Scientist: A strand tyrosine stands out at this site on the target, a PAS domain-containing protein.

The target sequence is: MPPSEFGSDGDQSSPDLGFVQSPKIKRIFDFWISLRGDRPFPAWTDVKLMDLYDVAPFLAVVDVEHENGAPRFRYRFCGTALVEARDQLVPADPTGRYIDEVVWPFDPAPLVGACSKAFGWRKPAFLAAGEVNESAYHLHERGFFPLGPDDGTVSHILICVDEVRAT

The starting minibinder is: MKLKIKFTVEKKDLPLGKYNLRFEMIDDSDPDDPIYYQPIQWTIKKEFEEKLEERIEEIKEFLIELIRKGKIAKVLPDGSLKSWKV

Computed backbone of the complex, before any changes:
Amino acid sequence: MPPSEFGSDGDQSSPDLGFVQSPKIKRIFDFWISLRGDRPFPAWTDVKLMDLYDVAPFLAVVDVEHENGAPRFRYRFCGTALVEARDQLVPADPTGRYIDEVVWPFDPAPLVGACSKAFGWRKPAFLAAGEVNESAYHLHERGFFPLGPDDGTVSHILICVDEVRAT
Amino acid sequence: MKLKIKFTVEKKDLPLGKYNLRFEMIDDSDPDDPIYYQPIQWTIKKEFEEKLEERIEEIKEFLIELIRKGKIAKVLPDGSLKSWKV
């Protein structure tokens, strides 16, 4: 086994997410930690999106499919705020499509890479990217939270996306 | 205490009239223990090209401030983020 990548080591304290600015991503991290208990990650079937109604518009879920021995990620659900942010793209709603087949207004390689890291490490991964919007600097933060059955395989990834403004 | 971050900035053209700028950041003040930070992509509309150099410098200052606040993850030698212990 690689160095410990599971949260079952006797002390269940939450890891420090000091580098994350987003309250939404912190909320999803706390939810994910609470839901998994002693397991490495929760099952997809443990996730009730109606319990997350307040942030669900900013969530997405991808299925992990396997193609030629490598993972590939396909949108199962994309929250309404994320779809609205893509309203100038065709299609705006990426549901049913693979991440690598969706049109992106930015380089998608880090996005695919973060999904691959969450899958391979079986631990949350985080990504930040910047944008200049008129007279302000914005940071887009994403959290990638693995989900899967008790056999230790990652079957889904829960993604939370937030825009934060640092001043 | 003033951070001295070495930047490497890579520019990539994107569709839809945009640039992708990838900022790599290293604090090598201690050469025996340099600190690598999570690279940050930055998207800028091409309509701002005449001010591009100015924007790059503003982004560097912004990223330095985020590093000072501990808001950018450190990268471990195996490529993982320092997100489970600070």
């Amino acid at each position: 086994m690689p160095p410990s990548e599971f949260g079952s080591d006797g002390d269940q304290s939450s890891p420090d997410l000091g580098f994350v600015q987003s309250p939404k991503i912190k909320r999803i991290f706390d939810f994910w930690i609470s839901l998994r208990g002693d397991r490495p990650f929760p099952a997809w079937t443990d996730v009730k999106l109606m319990d997350l109604y307040d942030v669900a518009p900013f969530l997405a879920v991808v299925d992990v499919e396997h193609e030629n021995g490598a993972p590939r990620f396909r949108y199962r659900f994309c929250g309404t705020a994320l779809v609205e942010a893509r309203d100038q793209l065709v299609p705006a709603d990426p549901t049913g499509r693979y991440i690598d087949e969706v049109v992106w207004p930015f380089d998608p390689a880090p996005l695919v890479g973060a999904c691959s890291k969450a899958f391979g490490w079986r631990k949350p991964a985080f990504l930040a990217a910047g944008e200049v919007n008129e007279s302000a600097y914005h940071l887009h933060e994403r959290g990638f939270f693995p989900l899967g059955p008790d056999d230790g395989t990652v079957s889904h990834i829960l993604i939370c996306v937030d825009e934060v403004r640092a001043t | 205490m003033k951070l001295k971050i070495k930047f490497t900035v890579e520019k990539k053209d994107l569709p839809l009239g945009k640039y992708n700028l990838r900022f790599e950041m290293i604090d090598d003040s201690d050469p025996d223990d340099p600190i690598y930070y999570q690279p940050i992509q930055w998207t800028i509309k091409k309509e701002f090209e005449e001010k591009l150099e100015e924007r790059i410098e503003e982004i560097k200052e912004f990223l330095i401030e985020l590093i000072r606040k501990g808001k950018i993850a450190k990268v471990l030698p195996d490529g993982s983020l320092k997100s489970w212990k600070v």

Colleague: That is target Tyr137, which meets the binder's first helix, while a binder strand pairs with target Gly130. All structures and outcomes here come from computed models, not measurements.

Scientist: Take the best design so far as the parent sequence. What happens to binding with Q38W+T43V?

Colleague: Binder Gln38 and Thr43 hydrogen-bond to the backbones of target Phe126 and Gly130, respectively. Predicted binding deteriorates sharply, and no reliable complex emerges. Tryptophan may be too bulky, but either change could be responsible.

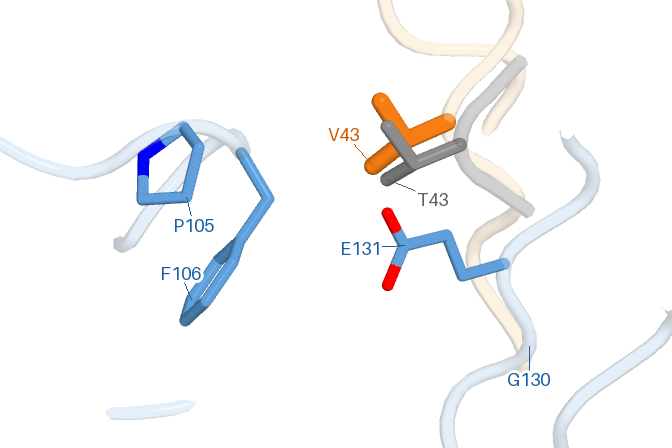
T43V near target Pro105, Phe106 and Gly130, with the old side chain gray, the new orange and target residues blue. Dashes in these pictures mark polar contacts in a single prediction; the text counts only contacts that most of the models share.

Scientist: Is K71L+A73L stronger or weaker?

Colleague: Binder Lys71 bonds to target Gly18's backbone and touches Gln21; binder Ala73 rests against target Phe19. The mutant is predicted to be much weaker, and its placement is uncertain. The leucines may fit this target loop poorly.

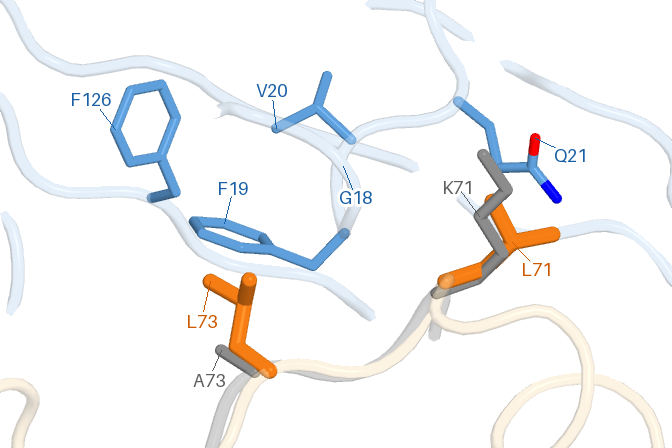
K71L+A73L laid onto the parent's pose, beside target Gly18, Phe19 and Gln21.

Scientist: Does I59W+V86A sacrifice binding strength?

Colleague: Binder Ile59 touches target Tyr137, while binder Val86 has no lasting contact. Yes, predicted strength falls. Tryptophan reaches target Val132 too, but binder Arg55 and Gln38 lose their hydrogen bonds, perhaps through crowding.

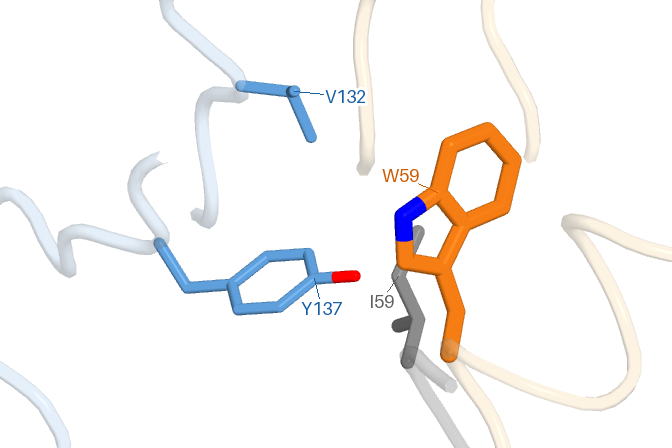
I59W beside target Val132 and Tyr137.

Scientist: How does binding respond to Q38I+F62N?

Colleague: Binder Gln38 bonds to target Phe126, and binder Phe62 touches target Ala166. Binding is expected to deteriorate greatly, with no dependable pose. Losing either a hydrogen-bonding group or nonpolar surface could explain it.

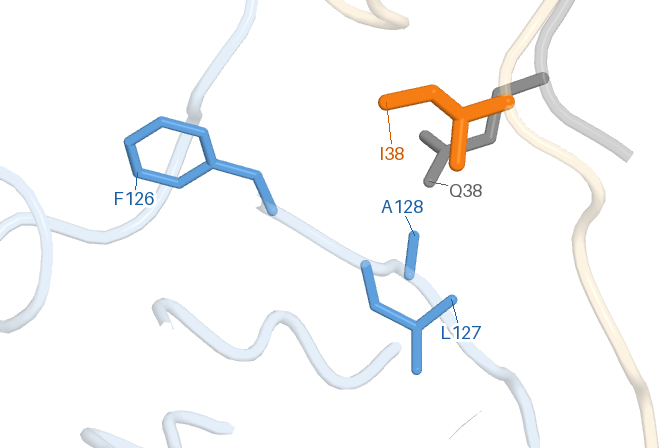
Q38I beside target Phe126, Leu127 and Ala128.

Scientist: Is Q41M+K71F a stronger or weaker binder?

Colleague: Binder Gln41 touches target Pro110 and bonds to the backbones of Asp107 and Gly130. Binder Lys71, besides its loop contacts, lies near target Lys26. Stronger, by prediction, so this becomes the parent sequence. Methionine keeps the Pro110 and Gly130 contacts, and phenylalanine keeps target Gln21. Less charge repulsion might help, but neither change is isolated.

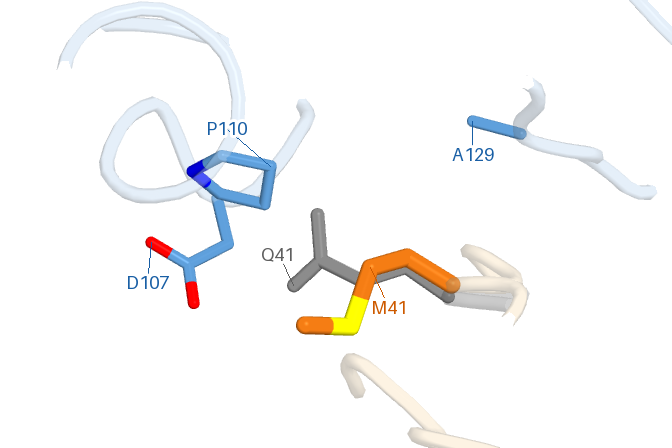
Q41M beside target Asp107, Pro110 and Ala129.

Scientist: Does P39M+L76Y cost any strength?

Colleague: Binder Pro39 grazes target Ala128, and binder Leu76 has no regular partner. Yes, the predicted loss is large. Neither replacement adds contact, and binder Ile44 and Ser83 lose interactions. Possibly proline holds the loop in shape.

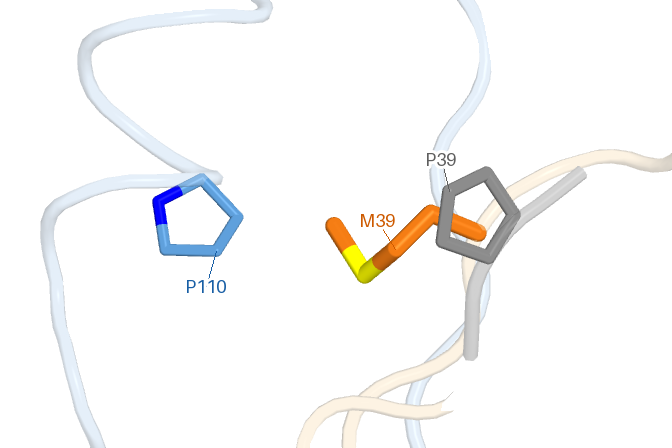
P39M with target Pro110.

Scientist: What happens with W42Y+L81S?

Colleague: Binder Trp42 spans target Gly130, Glu131, Val132, Tyr137 and Leu139; binder Leu81 meets target Phe19 and Phe126. Modelled binding deteriorates sharply. The binder shifts, tyrosine keeps only Gly130 and Glu131, and serine just brushes target Trp121. Both hydrophobic patches probably suffer.

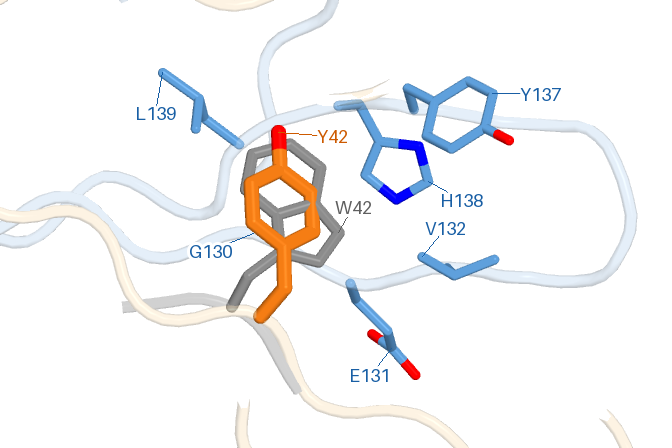
W42Y among target Gly130, Val132, Tyr137 and Leu139.

Scientist: How does M41L+L76Y compare with the parent sequence?

Colleague: Binder Met41 contacts target Pro110 and Gly130, while binder Leu76 holds nothing steadily. It is predicted to be weaker. Leucine keeps both contacts and tyrosine adds none. Elsewhere contacts come and go, leaving the cause unclear, though both mutants carrying L76Y fare worse.

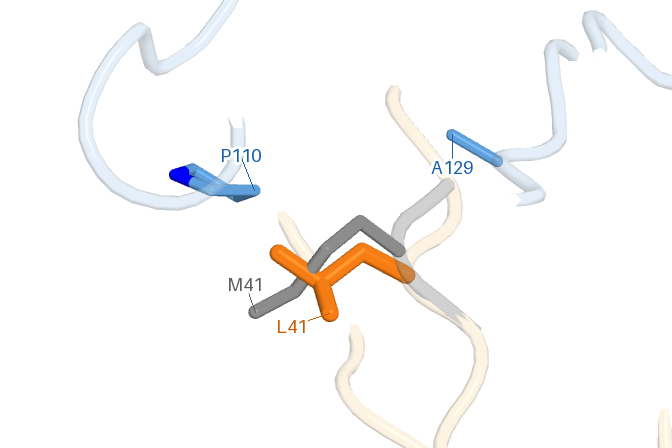
M41L beside target Pro110 and Ala129.

Scientist: Does K18Y+F62I sacrifice strength?

Colleague: Binder Lys18 lies against target Pro105, and binder Phe62 now only skims target Leu139 and Thr167. No, predicted strength improves, and both changes carry forward. Tyrosine keeps Pro105, isoleucine meets target Tyr137 and Arg165, and binder Glu65 gains a salt bridge to Arg165. The helix may sit better, although the tyrosine could also contribute.

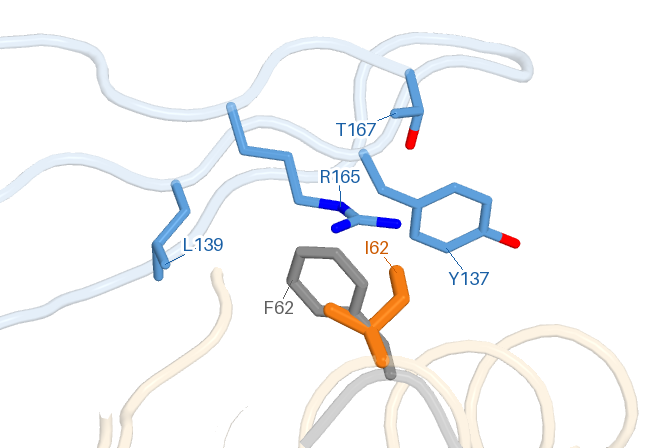
F62I among target Tyr137, Leu139, Arg165 and Thr167.

Scientist: What does I59K+E65D do to binding?

Colleague: Binder Ile59 touches target Tyr137, and binder Glu65 makes that salt bridge. Predicted binding deteriorates greatly, without a trustworthy pose. Lysine may put charge into a nonpolar contact, and aspartate may fall short of target Arg165.

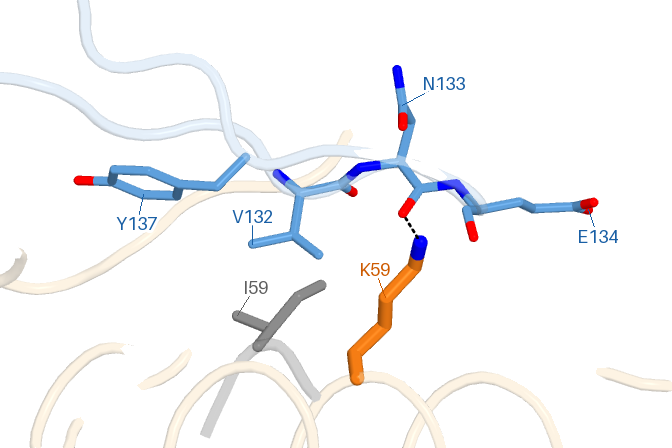
I59K near target Val132, Glu134 and Tyr137.

Scientist: Is E58D+I59V stronger or weaker?

Colleague: Binder Glu58 and Ile59 both touch target Tyr137, the glutamate also hydrogen-bonding to it. Neither: predicted binding is about level, and the parent sequence stays. The shorter side chains keep those contacts, presumably because their chemistry is conserved.

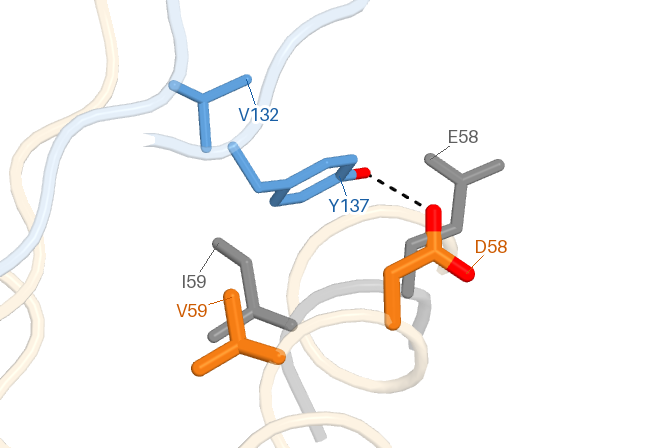
E58D+I59V beside target Val132 and Tyr137.

Scientist: Does I44V+F48N+I59Q+I62R give up strength?

Colleague: Binder Ile44 touches target Val132, binder Phe48 touches target Glu134, and both helix isoleucines meet target Tyr137. Yes, a great deal, in the prediction. The binder moves: valine and asparagine lose contact, glutamine meets Val132, and arginine grazes Glu134. The face probably becomes too polar.

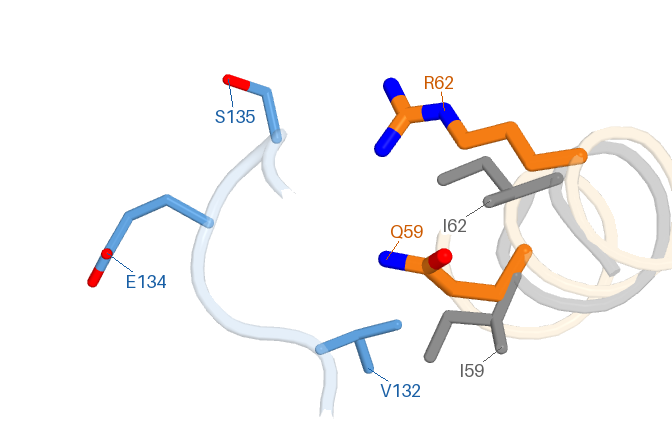
I59Q+I62R near target Val132, Glu134 and Ser135, with the old binder laid onto the new pose.

Scientist: What happens when the binder carries I44Y+L81I?

Colleague: Binder Ile44 sits against target Val132, and binder Leu81 against target Phe19 and Phe126. Binding is expected to deteriorate sharply, and no convincing arrangement appears. Both replacements retain nonpolar surface, so size or branching may matter.

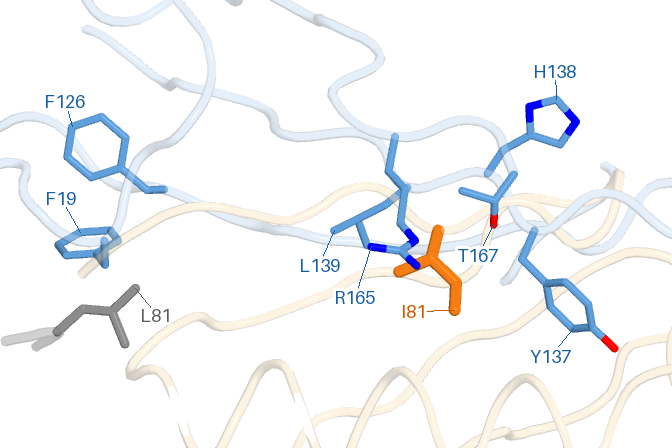
L81I laid onto the parent's pose, with target Phe19 and Phe126.

Scientist: Is I40V+M41D+F71K+W84R stronger or weaker?

Colleague: Binder Ile40 touches target Ala128, binder Met41 target Pro110, and binder Phe71 target Phe19 and Gln21; binder Trp84 has no steady partner. It is predicted to be stronger and becomes the parent sequence. Valine makes only light contacts, and arginine none that last. Aspartate keeps the backbone pairing with target Gly130 but sits near the like charge of Asp107, so its contacts don't explain the gain. The restored lysine bonds to target Gly18 again, and binder Tyr18 gains a hydrogen bond to target Gln88, which may compensate.

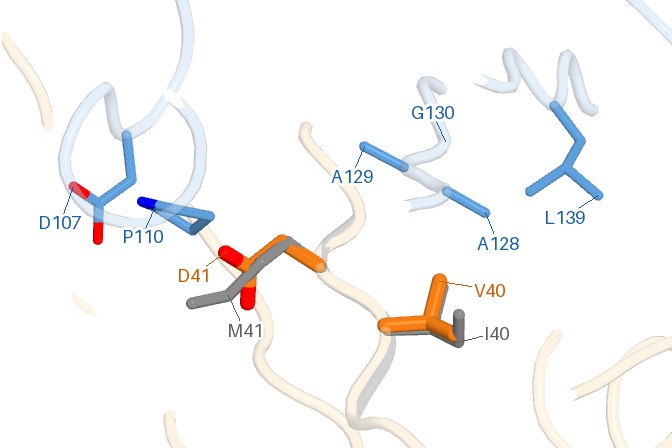
I40V+M41D near target Asp107, Pro110, Ala128 and Gly130.

Scientist: Does F48L+L66F+D78E+G79R sacrifice strength?

Colleague: Binder Phe48 touches target Glu134. Binder Leu66 skims target Gln21 and Leu139, and binder Asp78 and Gly79 brush target Trp121. Yes, predicted strength drops steeply. Leucine adds target Val132, and phenylalanine presses on target Gln21, Leu139 and Arg165, while glutamate and arginine make no lasting contact. The binder shifts, perhaps pushed by the added bulk, and its Glu58 loses the bond to target Tyr137.

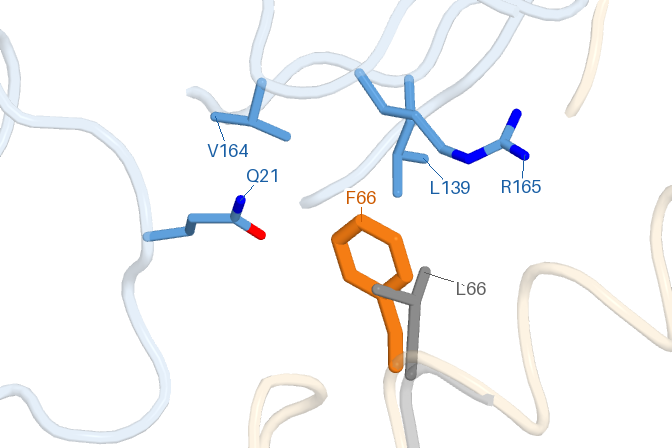
L66F among target Gln21, Leu139 and Arg165.

Scientist: How does binding respond to Q38P+R55K?

Colleague: Binder Gln38 bonds to target Phe126's backbone, and binder Arg55 to target Tyr137 and Glu134's backbone. Computed binding deteriorates greatly. In a shifted pose, proline meets target Asp16 and Leu17, and lysine keeps the Glu134 bond but not the one to Tyr137. The missing hydrogen bonds are a plausible cause.

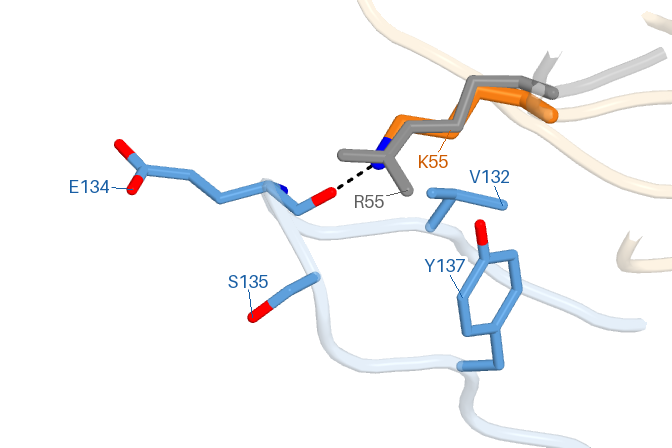
R55K beside target Val132, Glu134 and Tyr137.

Scientist: Which design is best overall?

Colleague: The one differing from the start by K18Y+I40V+Q41D+F62I+W84R. It is predicted to bind far better than the start, with a confidently modelled interface.

Its sequence is: MKLKIKFTVEKKDLPLGYYNLRFEMIDDSDPDDPIYYQPVDWTIKKEFEEKLEERIEEIKEILIELIRKGKIAKVLPDGSLKSRKV

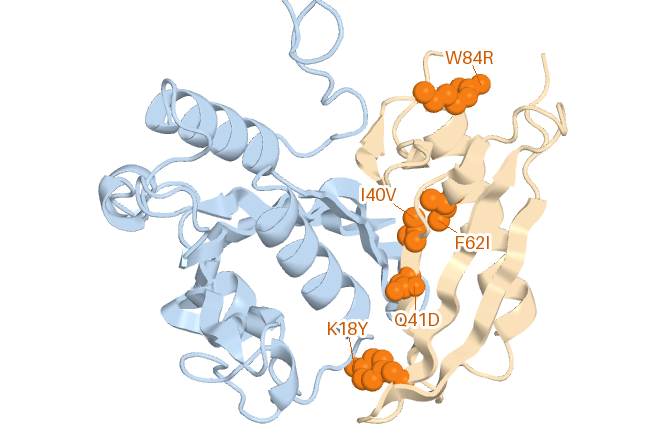
The final complex, with the target pale blue, the binder pale orange and side chains that differ from the start as orange spheres.

Scientist: What does this target want from a binder?

Colleague: The predictions favor a strand whose positions 41 and 43 pair with target Gly130 through the backbone, with binder Trp42 and Ile44 covering the patch around target Val132. Position 41 accepts quite different side chains. Around target Tyr137, they favor modest aliphatic residues at binder positions 59 and 62, plus hydrogen bonds from Arg55 and an acid at 58, with binder Glu65 reaching target Arg165. They also favor binder Leu81 against target Phe19 and Phe126, and hydrogen bonds from binder Tyr18, Gln38 and Lys71, though phenylalanine is tolerated at 71.

Because the changes come in groups, advice on any one position is an inference. Still, the predictions argue against replacing binder Gln38, putting polar residues at 59 or 62, shrinking 42 or 81, and adding bulk at 44, 59, 66 or 73.